Designing a nanobody against Porphyromonas RsfS

How does a binder grip a surface where charged and greasy side chains sit side by side? This site on the ribosomal silencing factor RsfS from Porphyromonas has a helix bearing glutamates and histidines, next to a hydrophobic patch and both ends of the chain. Covering nonpolar groups is generally favorable, but a carboxylate that loses its water needs new hydrogen-bond partners.

The target sequence is: MTTSTTTHERTEALVHSIVEGLRAKKGHAITILDLHRLHDRPTDYMIIAESNSPTGISTLEESVREVVEEQAGERPIRVHKGSGEWIAMDYVDAMVHLFTPELRTFYHLEQMWEDADMTRLEDEA

The starting nanobody (VHH) is: QVQLQESGGGLVQAGGSLRLSCAASGRSFSIYNMGWFRQAPGKEREFVATVSWLSGRTVYADFVKGRFTLSRDNAKNMVYLQMNSLKPEDTAVYYCGAANPLYSMRSVEYVDYWGQGTQVTVSS

Predicted complex (target, then binder):
């Protein structure tokens, strides 16, 4: 990190590192919600991704944790592991939600945050 | 691998305008900070303007002083630099760059991919 990095740039580097961690272990359907326009937002960004199994979800969580610490020097302040088909990671300025596809459809996060600015990333390989 | 191709350069009289375009191709273009940089003869390449991959926030070099506007169209994989009120000192080769988001948006040293450049010449 350079000494001229602003808080805003630090948050965007965090989100970039999260995405790299997800892609490193074949996370797919990666969606970024920018919550800055929302009045009562719980965080600045939500990053949502899928894996087809609870093992895949756990692998994504580990990859995100490792890549984000290596690249951005950040650790999550909290990780919530539900049924193994959903993990939430709280980085304060960003939150990561990892789902199996079935559970992602059930929670409808993109619809719940319809006023957010959404970016859908293309899947890799 | 991101490939970048600039266009829109040319000869223009002082006070005139030019619009530079950068066409990007390759994987993961959407997660790079995209920017314009310039290099005049005998000088080092310098930062002009960069737009965030995530928020769309822009930063400009001080010498721009409101004369240039940077924009980005991820759907078309395009980045644009609208240059108005051009001065002879703006004469340079202008490069599109895909900058590493882990570093400052003003950085030249951490640009991962460069285009071939487009010449802008501003006559008095």

All structures and binding outcomes here are computed, and none has been tested by experiment. Residues are numbered sequentially along each chain, not by an antibody scheme. Every mutation is in the nanobody, and each trial is compared with the baseline, the best design so far.

At the start, the nanobody's CDR2 loop hydrogen-bonds to target Glu12 through Ser52 and Ser55, while Trp53 and Leu54 cover target Val15 and Ile32. CDR1 reaches target His16, Leu121 and Glu124, and CDR3 lies against target Thr2, Glu9, His16 and Gln71.

Ser55 in CDR2 hydrogen-bonds to target Glu12, while Tyr110 in CDR3 has no lasting contact. How does predicted affinity change with Ser55Gly and Tyr110Phe? It falls, and the variant cannot be placed reliably on the target. Glycine has no hydroxyl to offer the glutamate, which is a plausible cause, though the two mutations are not separated.

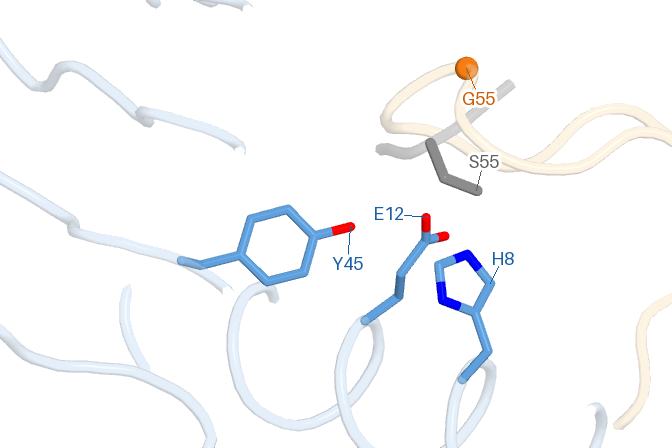
Ser55Gly is shown near target His8, Glu12 and Tyr45, with the old side chain gray, the new one orange and target residues blue, as in all the close-ups. In every panel, a dashed line is a polar contact in that particular model; the description keeps to bonds found in a majority of the models.

Leu54 in CDR2 nestles among target Glu12, Val15, Ile32 and Tyr45, and Ser104 in CDR3 grazes target Thr2, Ser4 and Glu9. Is Leu54Phe with Ser104Gly a downgrade from the baseline? Yes, it is a predicted downgrade, with no well-defined binding mode. The ring may be too bulky for the space that leucine fills, or glycine may loosen CDR3.

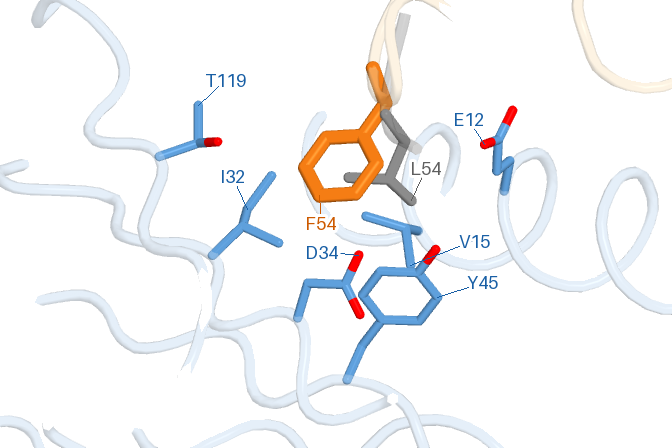
Leu54Phe is shown with target residues including Glu12, Val15, Ile32 and Tyr45.

Ser52 in CDR2 also hydrogen-bonds to target Glu12. Does Ser52Gly help, hurt or make no difference? It hurts predicted binding, and the modeled complex becomes uncertain. The likely cost is the hydroxyl that served the carboxylate, perhaps along with some loop stiffness.

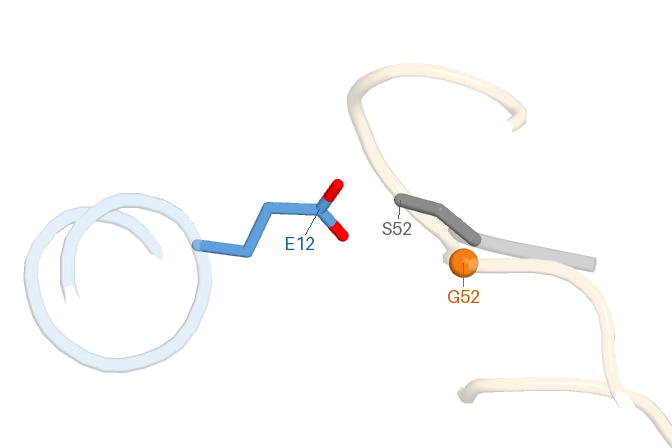
Ser52Gly is shown beside target Glu12.

Ser52Thr keeps a hydroxyl at the position that bonds to target Glu12 and adds a methyl group. Where does it land relative to the baseline? Below it, by prediction, and without a dependable placement. A hydroxyl alone seems insufficient, and threonine's branch may crowd its neighbors or alter the loop's shape.

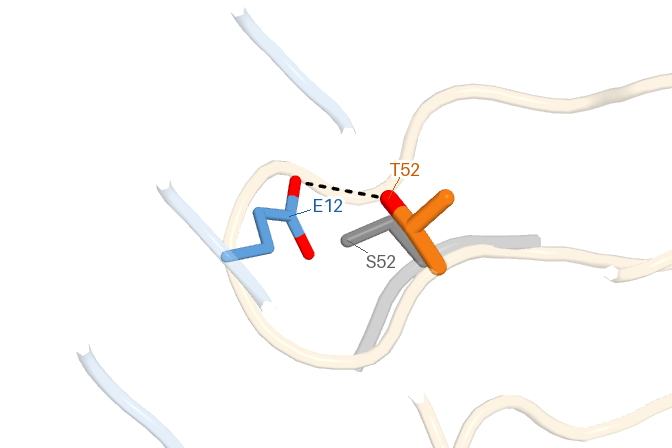
Ser52Thr is shown beside target Glu12.

Arg57 in CDR2 rests against target His8, while Tyr110 has no steady partner on the target. What happens to predicted affinity with Arg57Leu and Tyr110Ser? It rises sharply, and both mutations enter the baseline. Leu57 still lies against target His8, the backbone of Ser55 gains a hydrogen bond to target Glu12, and Ser28 in CDR1 loses its bond to target Glu124. Leucine may cover the histidine without the cost of partly burying a charge, but an indirect contribution from Ser110 cannot be excluded.

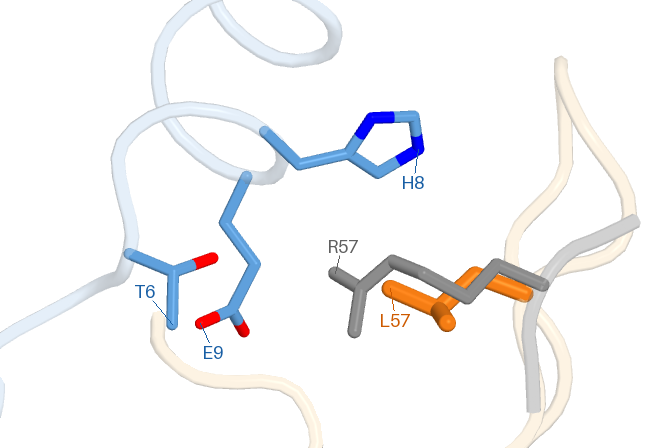
Arg57Leu is shown near target Thr6, His8 and Glu9.

Leu54 now bonds to target Glu12 through its backbone, while still contacting that residue and target Val15, Ile32 and Tyr45. Should Leu54Gln be considered a downgrade? Yes, a large one in predicted binding, and no convincing complex emerges. Glutamine is close to leucine in size, so the trouble is probably a polar amide facing a largely nonpolar patch.

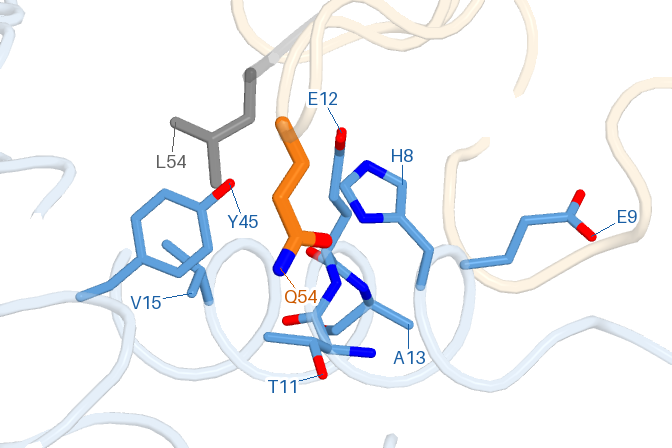
Leu54Gln, laid onto the earlier design's pose, is shown with target residues including Glu12, Val15 and Tyr45.

Leu57 lies against target His8. Is Leu57Gln helpful, harmful or neutral? It is predicted to be very harmful, and the nanobody's position becomes unclear. Because Ser110 stays in place, this trial shows that position 57 matters in its own right, probably by offering the histidine ring a nonpolar surface.

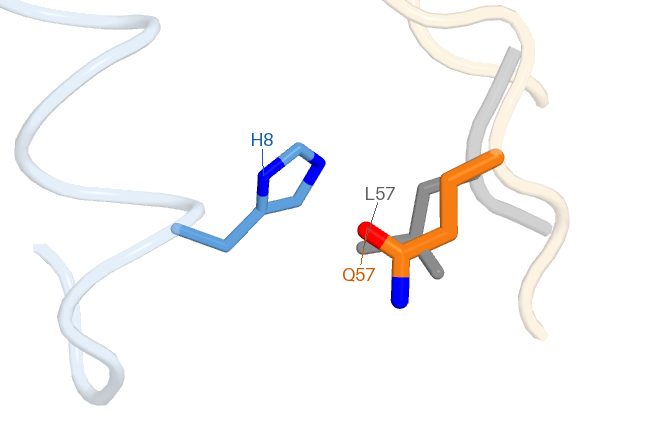
Leu57Gln is shown beside target His8.

Ser55 now hydrogen-bonds to target His8 and Glu12, and Tyr103 in CDR3 leans on target Thr2. Where do Ser55Val and Tyr103Arg leave the design? Far below the baseline in predicted binding, with no trustworthy structure to inspect. Valine cannot replace serine's side-chain hydrogen bonds, which fits the earlier loss involving glycine here, but both trials carry a second mutation that could be responsible.

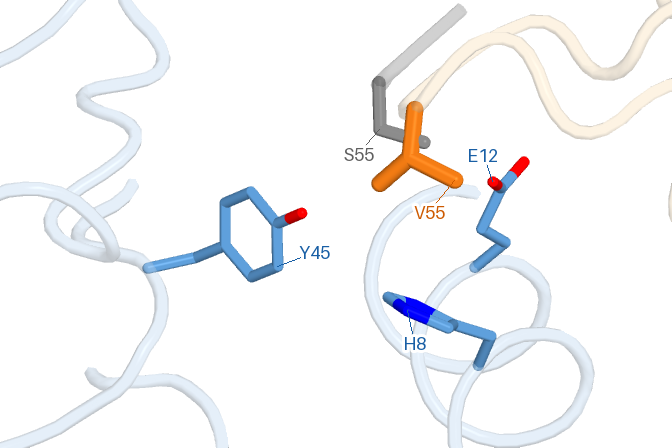
Ser55Val is shown near target His8, Glu12 and Tyr45.

Ser107 in CDR3 makes no persistent contact with the target. How does predicted affinity respond to Ser107Glu? It rises, and Glu107 joins the baseline. The glutamate makes no persistent contact either, so the contacts do not explain the gain.

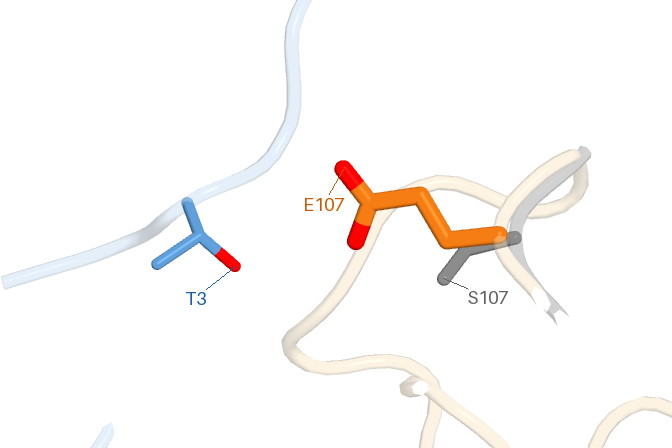
Ser107Glu is shown with target Thr3.

Ser52 bonds to target Glu12, while Met105 in CDR3 lies against target Glu9 and bonds to it through the backbone. Is Ser52Thr with Met105Ala a step down? Yes, a steep one in the prediction. Both hydrogen bonds survive and Trp53 gains bonding to target Glu12, but Ala105 no longer covers target Glu9, and Ile31 in CDR1 loses contact with target Val19. Lost packing may outweigh the added bonding, although threonine was already unfavorable alone, so alanine's share is unknown.

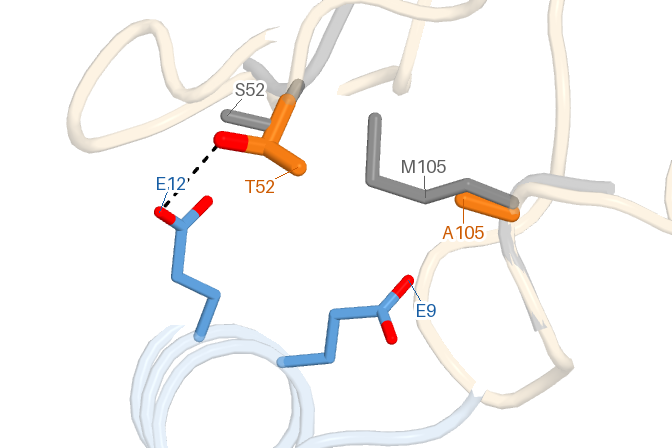
Met105Ala and Ser52Thr are shown with target Glu9 and Glu12.

Ser30 in CDR1 only brushes target Arg23 and Leu121. Where does Ser30Val stand against the baseline? About on par in predicted binding, so it is not carried forward. Val30 settles against target Leu121, but Arg27 loses a salt bridge to target Glu124 and Ile31 loses contact with target Val19. The gain and the losses may simply cancel.

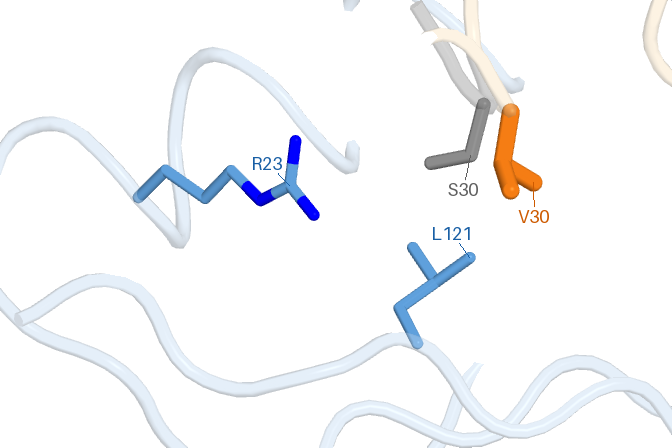
Ser30Val is shown near target Arg23 and Leu121.

Leu54 sits against target Glu12, Val15, Ile32 and Tyr45, while Tyr103 now just skims target Thr3. Do Leu54Phe and Tyr103Gln help, hurt or change nothing? They hurt predicted binding badly and leave no clear binding mode. Both trials with phenylalanine at 54 fare poorly, which suggests that the patch suits a smaller aliphatic group, though neither tests the ring alone.

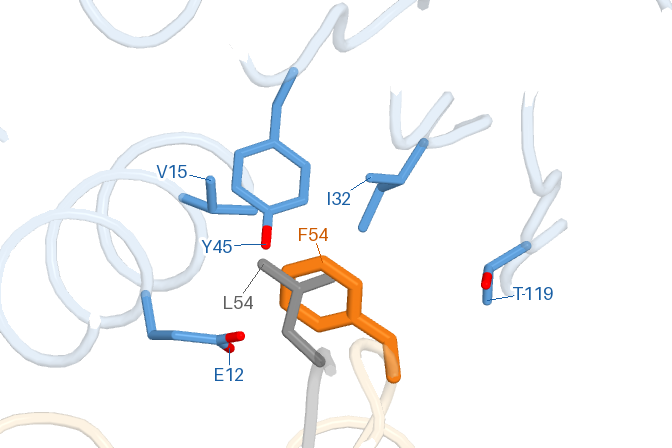
Leu54Phe is shown with target Glu12, Val15, Ile32, Tyr45 and Thr119.

Leu102 in CDR3 contacts target Gln71 and shares a backbone-to-backbone hydrogen bond with target Thr3, which Tyr103 touches lightly. Where does the variant with Leu102Gly and Tyr103Leu land? It is predicted far below the baseline. Gly102 merely grazes target Ala13 and His16, and Leu103 finds no stable contact. In CDR1, Arg27 loses its salt bridge to target Glu124 and Ile31 parts from target Val19. Removing the side chain at 102 probably costs both packing and loop rigidity, though the mutation at 103 may contribute.

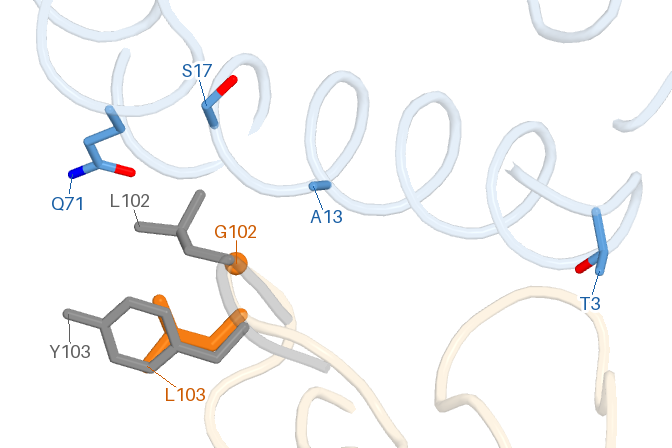
Leu102Gly and Tyr103Leu are shown with target Thr3, Ala13, Ser17 and Gln71.

Asn33 in CDR1 has no regular contact with the target. What does Asn33Arg do to predicted affinity? It falls steeply, and the complex cannot be modeled with confidence. The contacts offer no explanation, although a long arginine might disturb the neighboring binding loops.

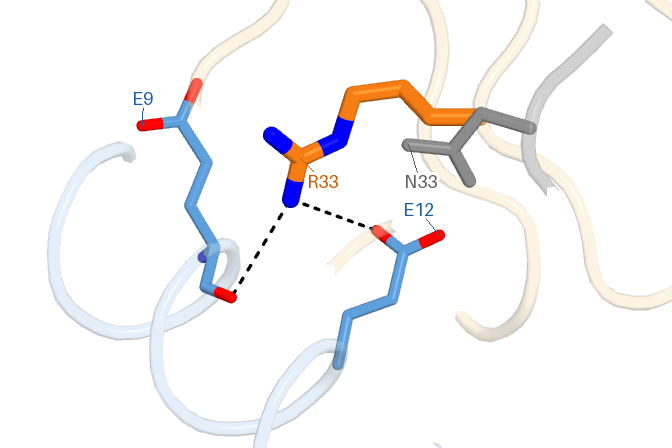
Asn33Arg is shown with target Glu9 and Glu12.

Asn33Asp changes the same noncontacting residue, and Ser52Asp replaces a serine bonded to target Glu12. Is the pair a downgrade? Yes, a severe one by prediction, with no settled arrangement on the target. Aspartate at 52 replaces a hydrogen-bond donor with a negative charge that probably repels the glutamate, and Asp33 may add to the penalty.

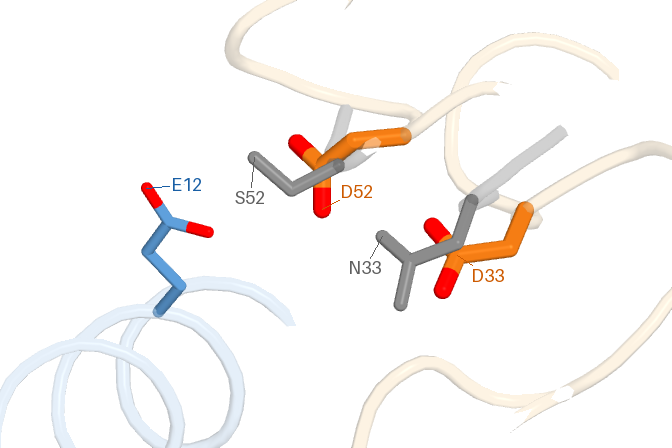
Ser52Asp and Asn33Asp are shown with target Glu12.

Ser104 now makes only glancing contact with target Glu9. Does Ser104Asn help, hurt or leave things level? It helps predicted binding and becomes part of the baseline. Asn104 hydrogen-bonds to the backbone of target Thr3 and rests on target Thr5. Target Glu9 gains a salt bridge from Arg106 and contact with Leu57 but loses its bond to the Met105 backbone, and Arg27 loses its salt bridge to target Glu124. The longer amide seems to reach the target's N-terminal segment better than serine does, perhaps repositioning CDR3.

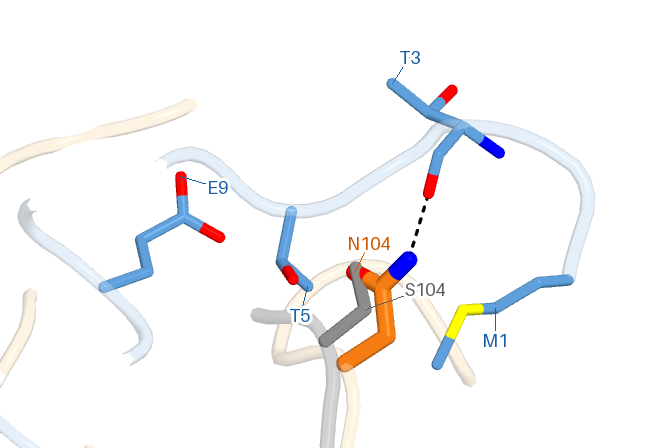
Ser104Asn is shown near target Met1, Thr3, Thr5 and Glu9.

Ile31 contacts target His16, Val19 and Leu121 and bonds to that histidine through its backbone, while Leu102 lies against target Gln71. Where do Ile31Leu and Leu102Arg put the design relative to the baseline? Above it in predicted binding, so both are kept. Leu31 retains the backbone bond and now presses against target Arg23 and Leu121, Arg102 still meets target Gln71, and Ser28 gains a hydrogen bond to target Arg23. Leucine's different branching may fit this edge better, and arginine's long stem may preserve packing that glycine cannot, but neither mutation can be credited alone.

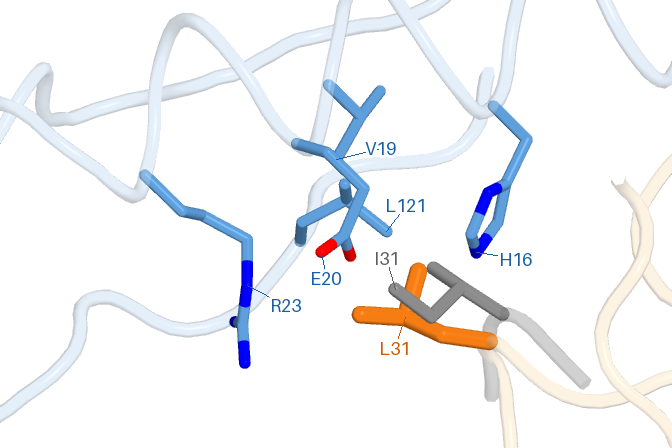
Ile31Leu is shown with target His16, Val19, Glu20, Arg23 and Leu121.

Which design is best overall? It is the one carrying Ile31Leu, Arg57Leu, Leu102Arg, Ser104Asn, Ser107Glu and Tyr110Ser. Its interface is modeled with confidence, and it is predicted to bind far better than the starting nanobody.

Its sequence is: QVQLQESGGGLVQAGGSLRLSCAASGRSFSLYNMGWFRQAPGKEREFVATVSWLSGLTVYADFVKGRFTLSRDNAKNMVYLQMNSLKPEDTAVYYCGAANPRYNMREVESVDYWGQGTQVTVSS

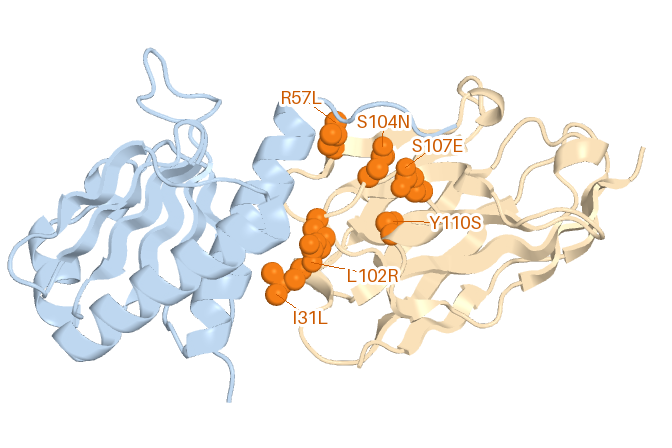
The whole final complex is shown with the target pale blue, the nanobody pale orange and the side chains that differ from the start as orange spheres.

What does this target want from a binder? The predictions favor a CDR2 that meets both kinds of chemistry. Small hydroxyl donors, Ser52 and Ser55, serve target Glu12, while Trp53 and Leu54 cover the patch around target Val15 and Ile32, and nonpolar Leu57 lies over target His8. In CDR3, they favor an amide at 104 that reaches the backbone of target Thr3, in a setting where Met105 and Arg106 engage target Glu9 and a long side chain at 102 meets target Gln71. In CDR1, an aliphatic residue at 31 contacts target Leu121 while its backbone bonds to target His16. Glutamate at 107 is favored for reasons the contacts do not reveal.

The predictions argue against glycine or threonine at 52, glutamine at 54 or 57, and arginine at 33. Less certainly, because the evidence comes from paired mutations, they also discourage an acid facing target Glu12, phenylalanine at 54, loss of the hydroxyl at 55, and cutting back the side chains at 102 and 105.